Mutation trials on an antibody Fv against a stress-response A/B barrel protein

The starting design was an antibody Fv set against a stress-response A/B barrel domain-containing protein from Bacteroidota, possibly just one domain of it. Nothing was assayed: all structures and effects on binding were model predictions. Numbering runs sequentially along each chain, not by an antibody scheme.

Target: MKEEPVRHIVVLKFKDGASKEKVQQITDAFASLERKIPGITSFEHGVNNSQENLNKGFTHVFMVTFENIKARDAYLPHPEHQKFVELLTGSGILEDLFVVDFSLKLKK

Starting design: VH: EVQLVESGGVLVKPGGSLKLSCAASGFKVRLFAMSWVRQTPEKRLEWVATIKPLQDIVYYTDDVKGRFTVSRDNARNNLFLQMSHLRSEDTGIYYCSRSSEGVGPKFWGRGTTLTVSS VL: DIQMTQSPTSLSVSVGETVTITCRISENINGRLAWYQQKEGKSPQLLVYAATYLADGVPSRFSGSGSGTQYSLKINSLQSEDFGNYYCQHYYSFPYTFGGGTKVEIK

In silico complex, binder last:
């Protein structure tokens, strides 16, 4: 009956010398999507603190949870999401990114 | 600030080969899906190919599979369409476009004209 | 391949009239539909994406609607600069396909 939530994980690599202010602006803009786009049930983020040194230069992790696949699919074309994409990719400080989505497998 | 400039279109005889270029500015080509779309003399628009962001994965329309190859040079921020075994029905204006899953082809260059004629 | 049937093929209308162009699709494309305007000698310009969102800078007299397998572009109070060709296009799955086009001529 209930559709499974979807996790949307975005991991960013910034150029050497990227300003902390611009990084914070991107973080704040990304976080603001939760209140602007319906169907987002949580937004979580952090900076890599793994001691294994296997992060390949990626430092900032963002996880958006959607109530279901339909909400994730509606998020992609949403004008606020498109505005954020232009901010991120036009910022001059983004070197690379890594994105995975998956449906949360619920027990029972 | 997003700009796309196609070049390399000329008159080519059937069976010939040609490489089209698309110079991009205002964004990194590796971060976006990039598409080639052509317009026939009859004004029909036909999707040709799309290269996925970050990867070498390219999808082609059936008409061009095995004859056309899309590639990009991330260091110079260029997209290419290598064409071989050209046919008269390949005649048209070739556009490069930046696209995404949410919007599709959004930004278009001004096009470069390929004529395939004996 | 997803077939796109665009109608009408052409229109002859006066300035100030309201125009509706439709696009019927052979399968559900989940709203992944764009509308383009192409003026003579120019490249296509995005008008509408995701069926209903206006692209930046597009006048509010344009609107998109529809869902599933049927979509429409509406031009309220057509202006002389609106003549040209209009195309629908889906971007739901590869291969992407375009409608056959609608030529809008000022009467």
């Amino acid at each position: 009956m209930k559709e499974e939530p979807v996790r949307h994980i975005v991991v960013l690599k910034f150029k050497d010398g990227a300003s902390k202010e611009k990084v914070q602006q991107i973080t704040d803009a990304f976080a603001s999507l939760e209140r602007k786009i319906p169907g987002i049930t949580s937004f979580e983020h952090g900076v890599n603190n793994s001691q294994e040194n296997l992060n390949k230069g990626f430092t900032h992790v963002f996880m958006v949870t959607f109530e279901n696949i339909k909400a994730r699919d509606a998020y992609l074309p949403h004008p606020e999401h498109q505005k954020f994409v232009e901010l991120l990719t036009g910022s001059g400080i983004l070197e690379d990114l890594f994105v995975v989505d998956f449906s949360l497998k619920l027990k029972k | 600030e997003v700009q796309l400039v196609e070049s390399g279109g000329v008159l080519v005889k059937p069976g010939g080969s040609l490489k089209l270029s698309c110079a991009a500015s205002g964004f990194k080509v590796r971060l976006f899906a990039m598409s080639w779309v052509r317009q026939t003399p009859e004004k029909r628009l036909e999707w040709v190919a799309t290269i996925k962001p970050l990867q070498d994965i390219v999808y082609y329309t059936d008409d061009v599979k095995g004859r056309f190859t899309v590639s990009r040079d991330n260091a110079r921020n260029n997209l290419f369409l290598q064409m071989s075994h050209l046919r008269s029905e390949d005649t048209g204006i070739y556009y490069c476009s930046r696209s995404s899953e949410g919007v599709g082809p959004k930004f278009w260059g001004r096009g470069t004209t390929l004529t395939v004629s004996s | 391949d997803i077939q796109m049937t665009q109608s009408p093929t052409s229109l002859s209308v006066s300035v100030g009239e309201t125009v509706t162009i439709t696009c019927r699709i052979s399968e559900n494309i989940n709203g992944r539909l764009a509308w383009y305007q192409q003026k003579e000698g120019k490249s296509p310009q995005l008008l509408v994406y995701a069926a209903t969102y206006l692209a930046d800078g597009v006048p509010s007299r344009f609107s998109g609607s529809g869902s599933g397998t049927q979509y429409s572009l509406k031009i309220n109070s057509l202006q002389s600069e609106d003549f040209g060709n209009y195309y629908c296009q889906h971007y739901y799955s590869f291969p992407y396909t375009f409608g056959g086009g609608t030529k809008v001529e000022i009467k």

The heavy chain spanned helical and strand surfaces of the target. Heavy-chain K28 and R30 hydrogen-bonded to the backbones of target L94 and E95, and R30 and R98 formed salt bridges with target D96 and E86, respectively. Heavy-chain F32, L54 and V103 packed against target T89, L97 and Q82. Light-chain A50 and Y53 covered target P77 to P79, while light-chain R32 hydrogen-bonded to the backbone of target D73.

Trial 1. The heavy-chain mutations were F to Y at position 32 and G to V at position 102. F32 (CDR-H1) had rested on target T89, and G102 (CDR-H3) had grazed target L76, P77 and Q82. The variant was predicted to associate far less readily than the running best, the starting design. No reliable pose emerged; either the added hydroxyl or the branched valine could have crowded the interface.

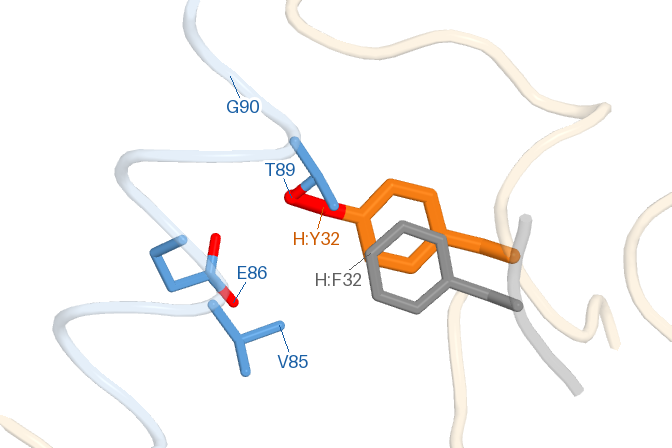
Heavy-chain F to Y at position 32 near target V85, E86, T89 and G90, with the old side chain gray, the new one orange and target residues blue. Only one of the repeated predictions is pictured each time, with dashes for its possible hydrogen bonds; only those that persist from model to model count as bonds in the text.

Trial 2. Heavy-chain F to G at position 32 came with light-chain Y to F at position 49. F32 had packed against target T89, and framework Y49 had brushed target P77, P79 and Q82. The modelled outcome for target engagement was a loss. The pose was uncertain. Removing an entire ring seemed costlier than removing a hydroxyl, though neither was tested alone.

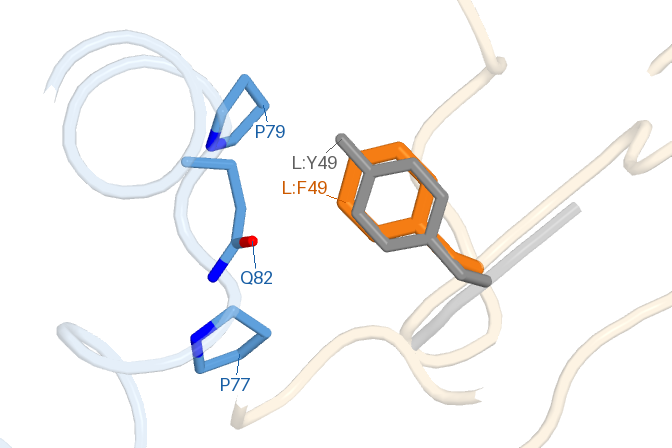
Light-chain Y to F at position 49, with target P77, P79 and Q82.

Trial 3. Heavy-chain K to L at position 28 came with light-chain Y to L at position 96. K28 (CDR-H1) had bonded to the target L94 backbone while lying near the like-charged target K15; Y96 (CDR-L3) had no steady contact. The computed effect on binding was favorable, and this became the running best. L28 only skimmed target L94 and E95, and light-chain L96 made no lasting contact. Heavy-chain L31 and F107, however, now packed against target L97 and E86, suggesting an indirect benefit attributable to neither mutation alone.

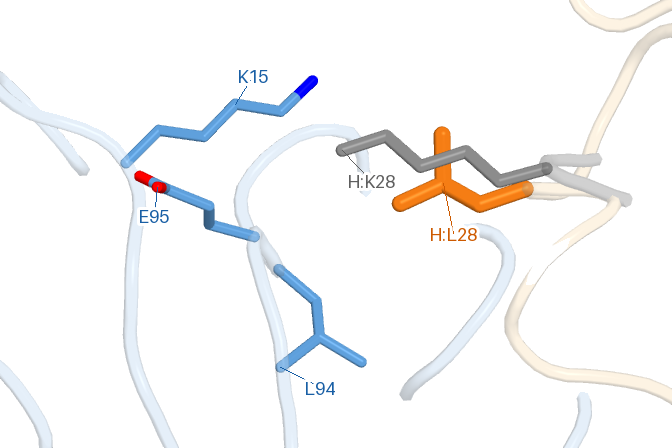
Heavy-chain K to L at position 28, with target K15, L94 and E95.

Trial 4. The heavy chain took G to S at position 26 and R to W at position 98. G26 (CDR-H1) had lightly touched target T89 and G90, and R98 (CDR-H3) had paired with target E86. Predicted affinity fell sharply relative to the running best. The complex could not be placed reliably. Tryptophan cannot form that salt bridge, a plausible cause, although the serine may have contributed.

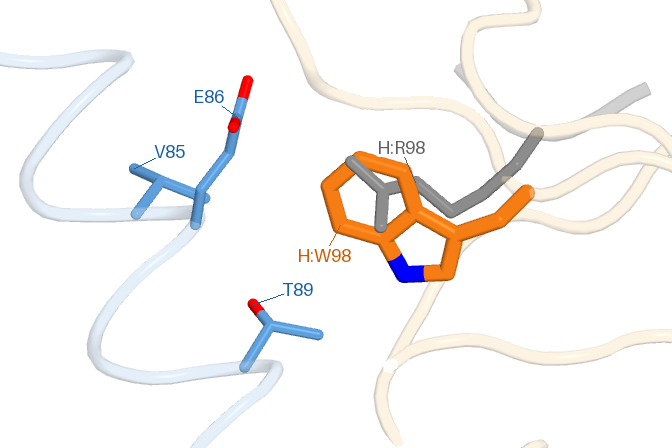
Heavy-chain R to W at position 98, with target V85, E86 and T89.

Trial 5. The heavy chain took L to K at position 31 and G to Y at position 102. L31 (CDR-H1) had packed against target L97, and G102 had skimmed target L76 and P77. The pair strongly destabilized the modelled complex. No dependable pose remained. A charge on a hydrophobic contact, or a ring in glycine's small space, could have been responsible.

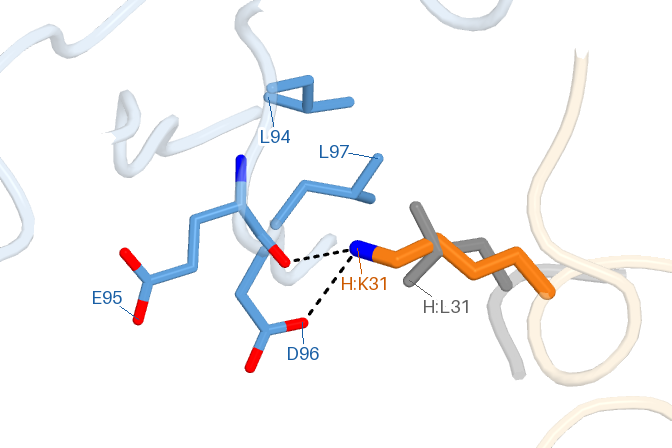
Heavy-chain L to K at position 31, with target L94, E95, D96 and L97.

Trial 6. The heavy-chain mutations were L to W at position 28 and E to P at position 101. L28 had brushed target L94 and E95, and the backbone of E101 (CDR-H3) had hydrogen-bonded to target Q82. The variant was expected to bind far less avidly. Its placement was unresolved. Proline may have distorted the backbone behind that bond, though tryptophan's bulk was not ruled out.

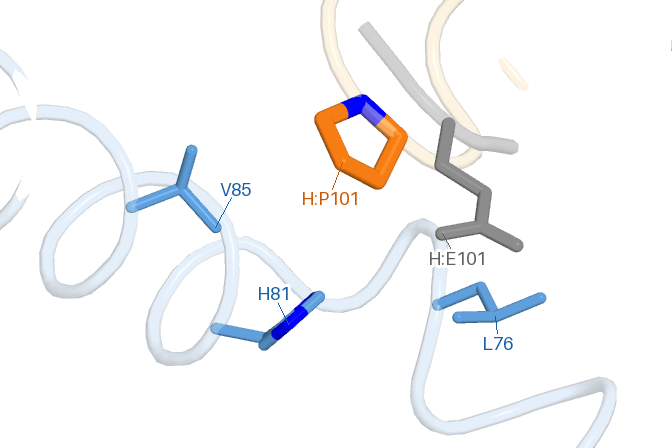
Heavy-chain E to P at position 101, with target L76, H81 and V85.

Trial 7. The heavy chain took L to N at position 31 and F to T at position 32. The old residues had packed against target L97 and T89, respectively. The variant was predicted to associate much less readily than the running best. It found no convincing pose, probably because two polar side chains left CDR-H1 too little hydrophobic surface.

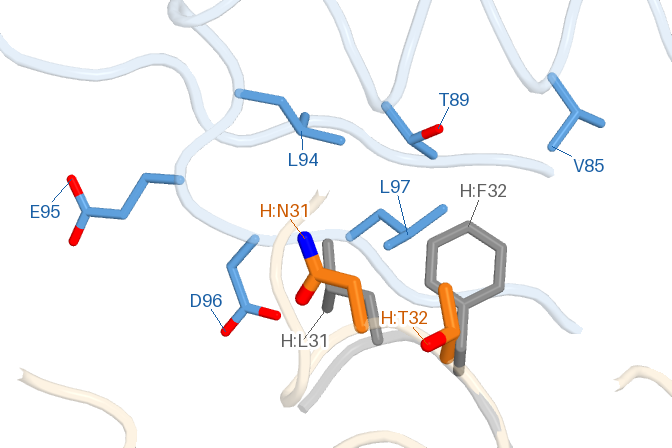
Heavy-chain L to N at position 31 and F to T at position 32, overlaid on the earlier design's pose, with target T89, L94 and L97.

Trial 8. The heavy-chain mutations were E to H at position 101 and F to K at position 107, both in CDR-H3. E101 had bonded to target Q82 through its backbone, and F107 had lain against target E86. For predicted engagement, the outcome was a loss. H101 kept the backbone bond and added packing on target L76, but K107 made no steady contact despite its complementary charge. Losing the phenylalanine may have outweighed the histidine's new contact.

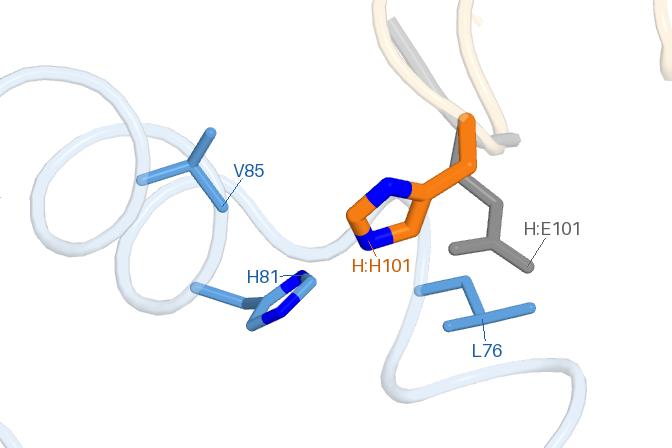
Heavy-chain E to H at position 101, with target L76, H81 and V85.

Trial 9. Heavy-chain G to S at position 102 came with light-chain R to P at position 32. G102 had grazed target L76 and P77, and R32 (CDR-L1) had only lightly touched target D73. The computed effect on binding was strongly unfavorable. No trustworthy pose resulted. Even serine might have crowded CDR-H3, while proline removed a positive charge and could have bent CDR-L1.

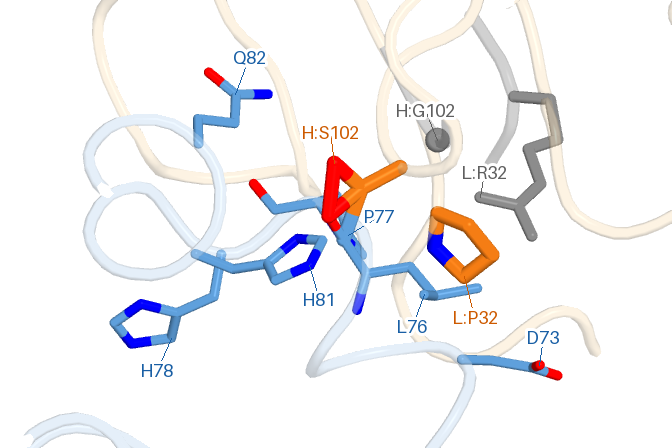
Heavy-chain G to S at position 102 and light-chain R to P at position 32, with target D73, L76, P77 and Q82.

Trial 10. The sole mutation was heavy-chain R to P at position 30. In the running best, this CDR-H1 arginine had only brushed target E95 and D96. Predicted affinity decreased steeply. The pose was uncertain, suggesting that the loop needed either a positive charge beside those acids or a backbone free of proline's constraint.

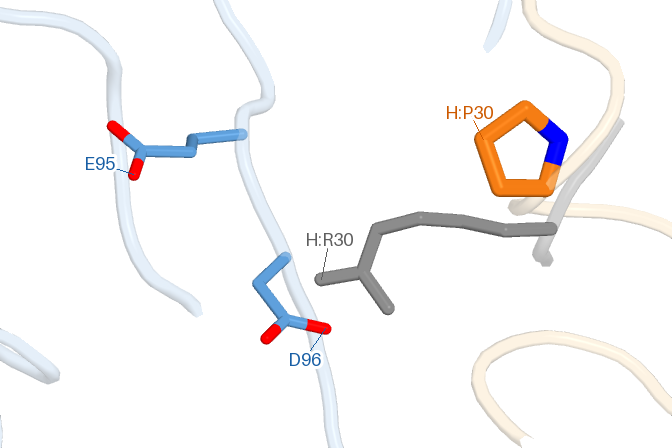
Heavy-chain R to P at position 30, with target E95 and D96.

Trial 11. The sole mutation was light-chain R to D at position 32, where arginine had grazed target D73. This greatly destabilized the modelled complex. No reliable placement was found. Aspartate, like proline earlier, removed a positive charge near target D73, and probably added repulsion too.

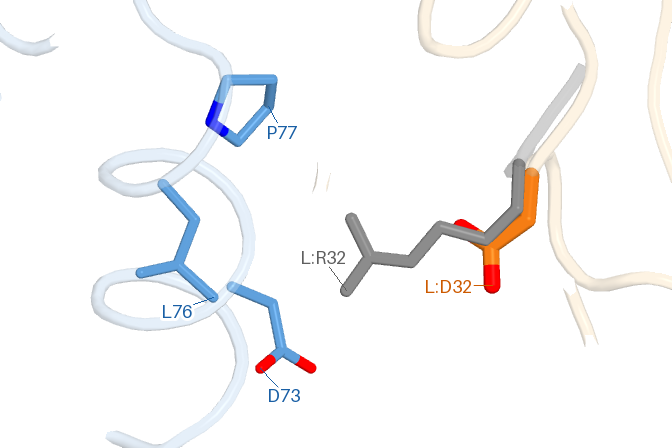
Light-chain R to D at position 32, overlaid on the earlier design's pose, with target D73, L76 and P77.

Trial 12. Heavy-chain F to W at position 107 came with light-chain Y to L at position 49. F107 had packed against target E86, and Y49 against target P77. The variant was expected to bind much less avidly. L49 still packed on P77, while W107 only skimmed E86. These modest contact changes did not explain so large a drop.

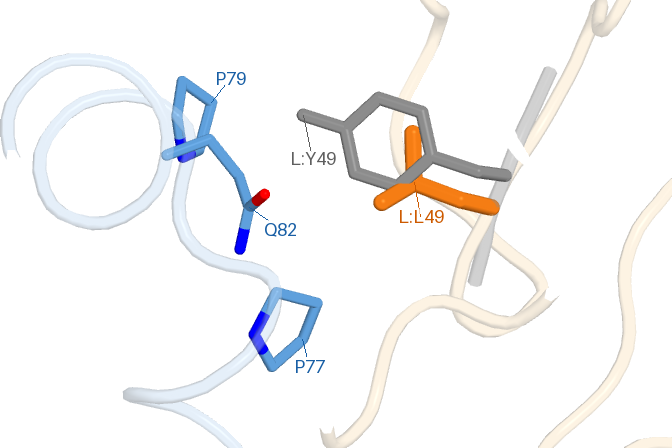
Light-chain Y to L at position 49, with target P77, P79 and Q82.

Trial 13. The sole mutation was heavy-chain L to F at position 31, where leucine had rested on target L97. The variant was predicted to associate more readily and became the running best. F31 packed against target T89, L94 and L97. Heavy-chain L54 regained its packing on target L97 and light-chain R32 its bond to the target D73 backbone, while heavy-chain F107 lost its packing on target E86. The ring apparently covered a nonpolar patch that leucine only partly filled and that lysine and asparagine would suit poorly.

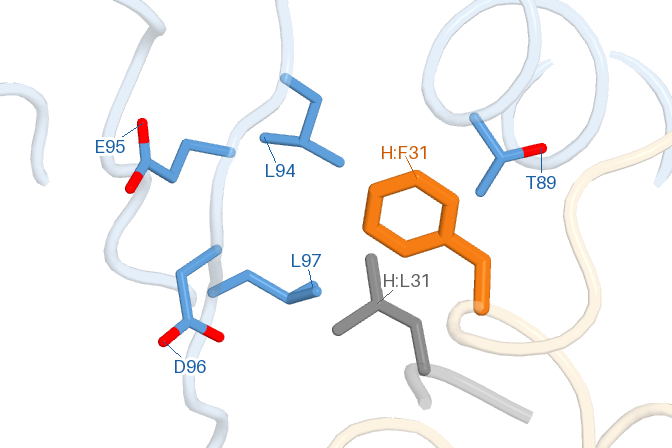
Heavy-chain L to F at position 31, with target T89, L94 and L97.

Trial 14. The heavy chain took L to K at position 28, restoring the original residue, and K to R at position 52 in CDR-H2. Neither old residue had held a steady target contact. Modelled engagement improved, making this the running best. Neither new residue held one either, so contacts did not explain the gain. Position 28 had now changed in both directions within improved pairs, leaving its preference unsettled.

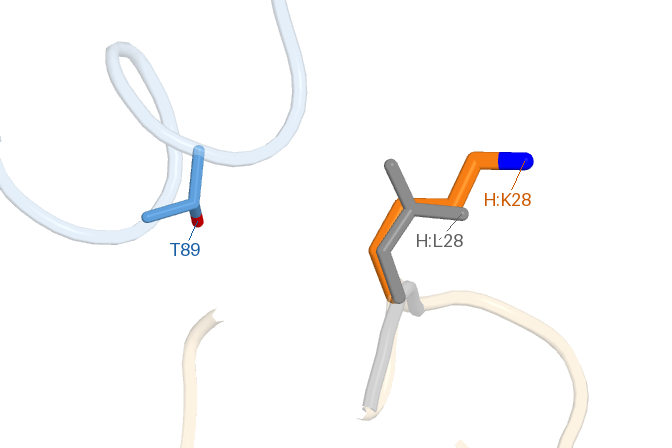
Heavy-chain L to K at position 28, with target T89.

Trial 15. The sole mutation was heavy-chain G to T at position 102, where glycine had lightly touched target L76 and P77. The computed effect on binding was strongly unfavorable. No credible pose formed. Together with the valine, tyrosine and serine variants, this suggested that the position lacked room for a side chain or needed glycine's backbone freedom.

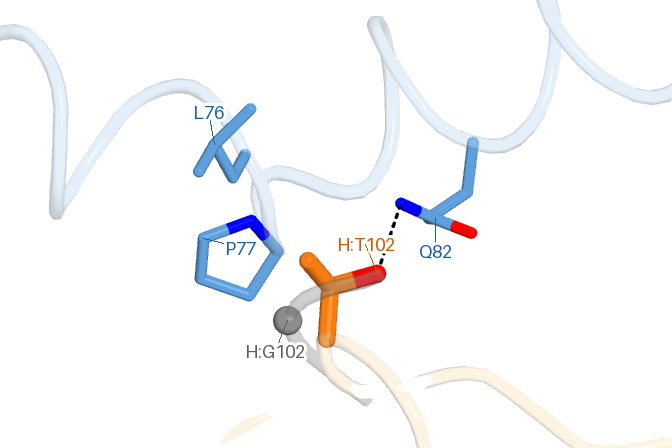
Heavy-chain G to T at position 102, with target L76, P77 and Q82.

The best design overall came from trial 14, with a confidently modelled interface and far better predicted binding than the start. It retained heavy-chain L to F at position 31 and K to R at position 52, and light-chain Y to L at position 96.

Final design: VH: EVQLVESGGVLVKPGGSLKLSCAASGFKVRFFAMSWVRQTPEKRLEWVATIRPLQDIVYYTDDVKGRFTVSRDNARNNLFLQMSHLRSEDTGIYYCSRSSEGVGPKFWGRGTTLTVSS VL: DIQMTQSPTSLSVSVGETVTITCRISENINGRLAWYQQKEGKSPQLLVYAATYLADGVPSRFSGSGSGTQYSLKINSLQSEDFGNYYCQHYYSFPLTFGGGTKVEIK

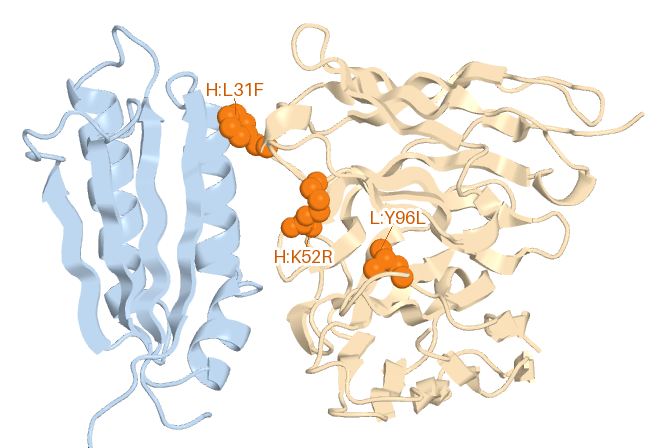
The whole final complex, with the target pale blue, the binder pale orange and side chains differing from the start as orange spheres.

For this target, the predictions favored hydrophobic coverage of T89, L94 and L97, supplied by heavy-chain F31, F32 and L54. They favored arginines near target acids: heavy-chain R98 paired with E86, while heavy-chain R30 and light-chain R32 bonded to the backbones of E95 and D73. Light-chain N30 also hydrogen-bonded to D73. Target Q82 was held by hydrogen bonds from heavy-chain S100 and the E101 backbone, and by V103 packing. Light-chain Y49, A50 and Y53 provided aromatic and small nonpolar surfaces around target P77.

The clearest things to avoid, each predicted from a single mutation, were proline at heavy-chain 30, aspartate at light-chain 32 and threonine in place of heavy-chain G102. Paired mutations argued more tentatively against other side chains at heavy-chain 102, polar residues at 31 and 32, proline at 101, and replacing R98 or F107.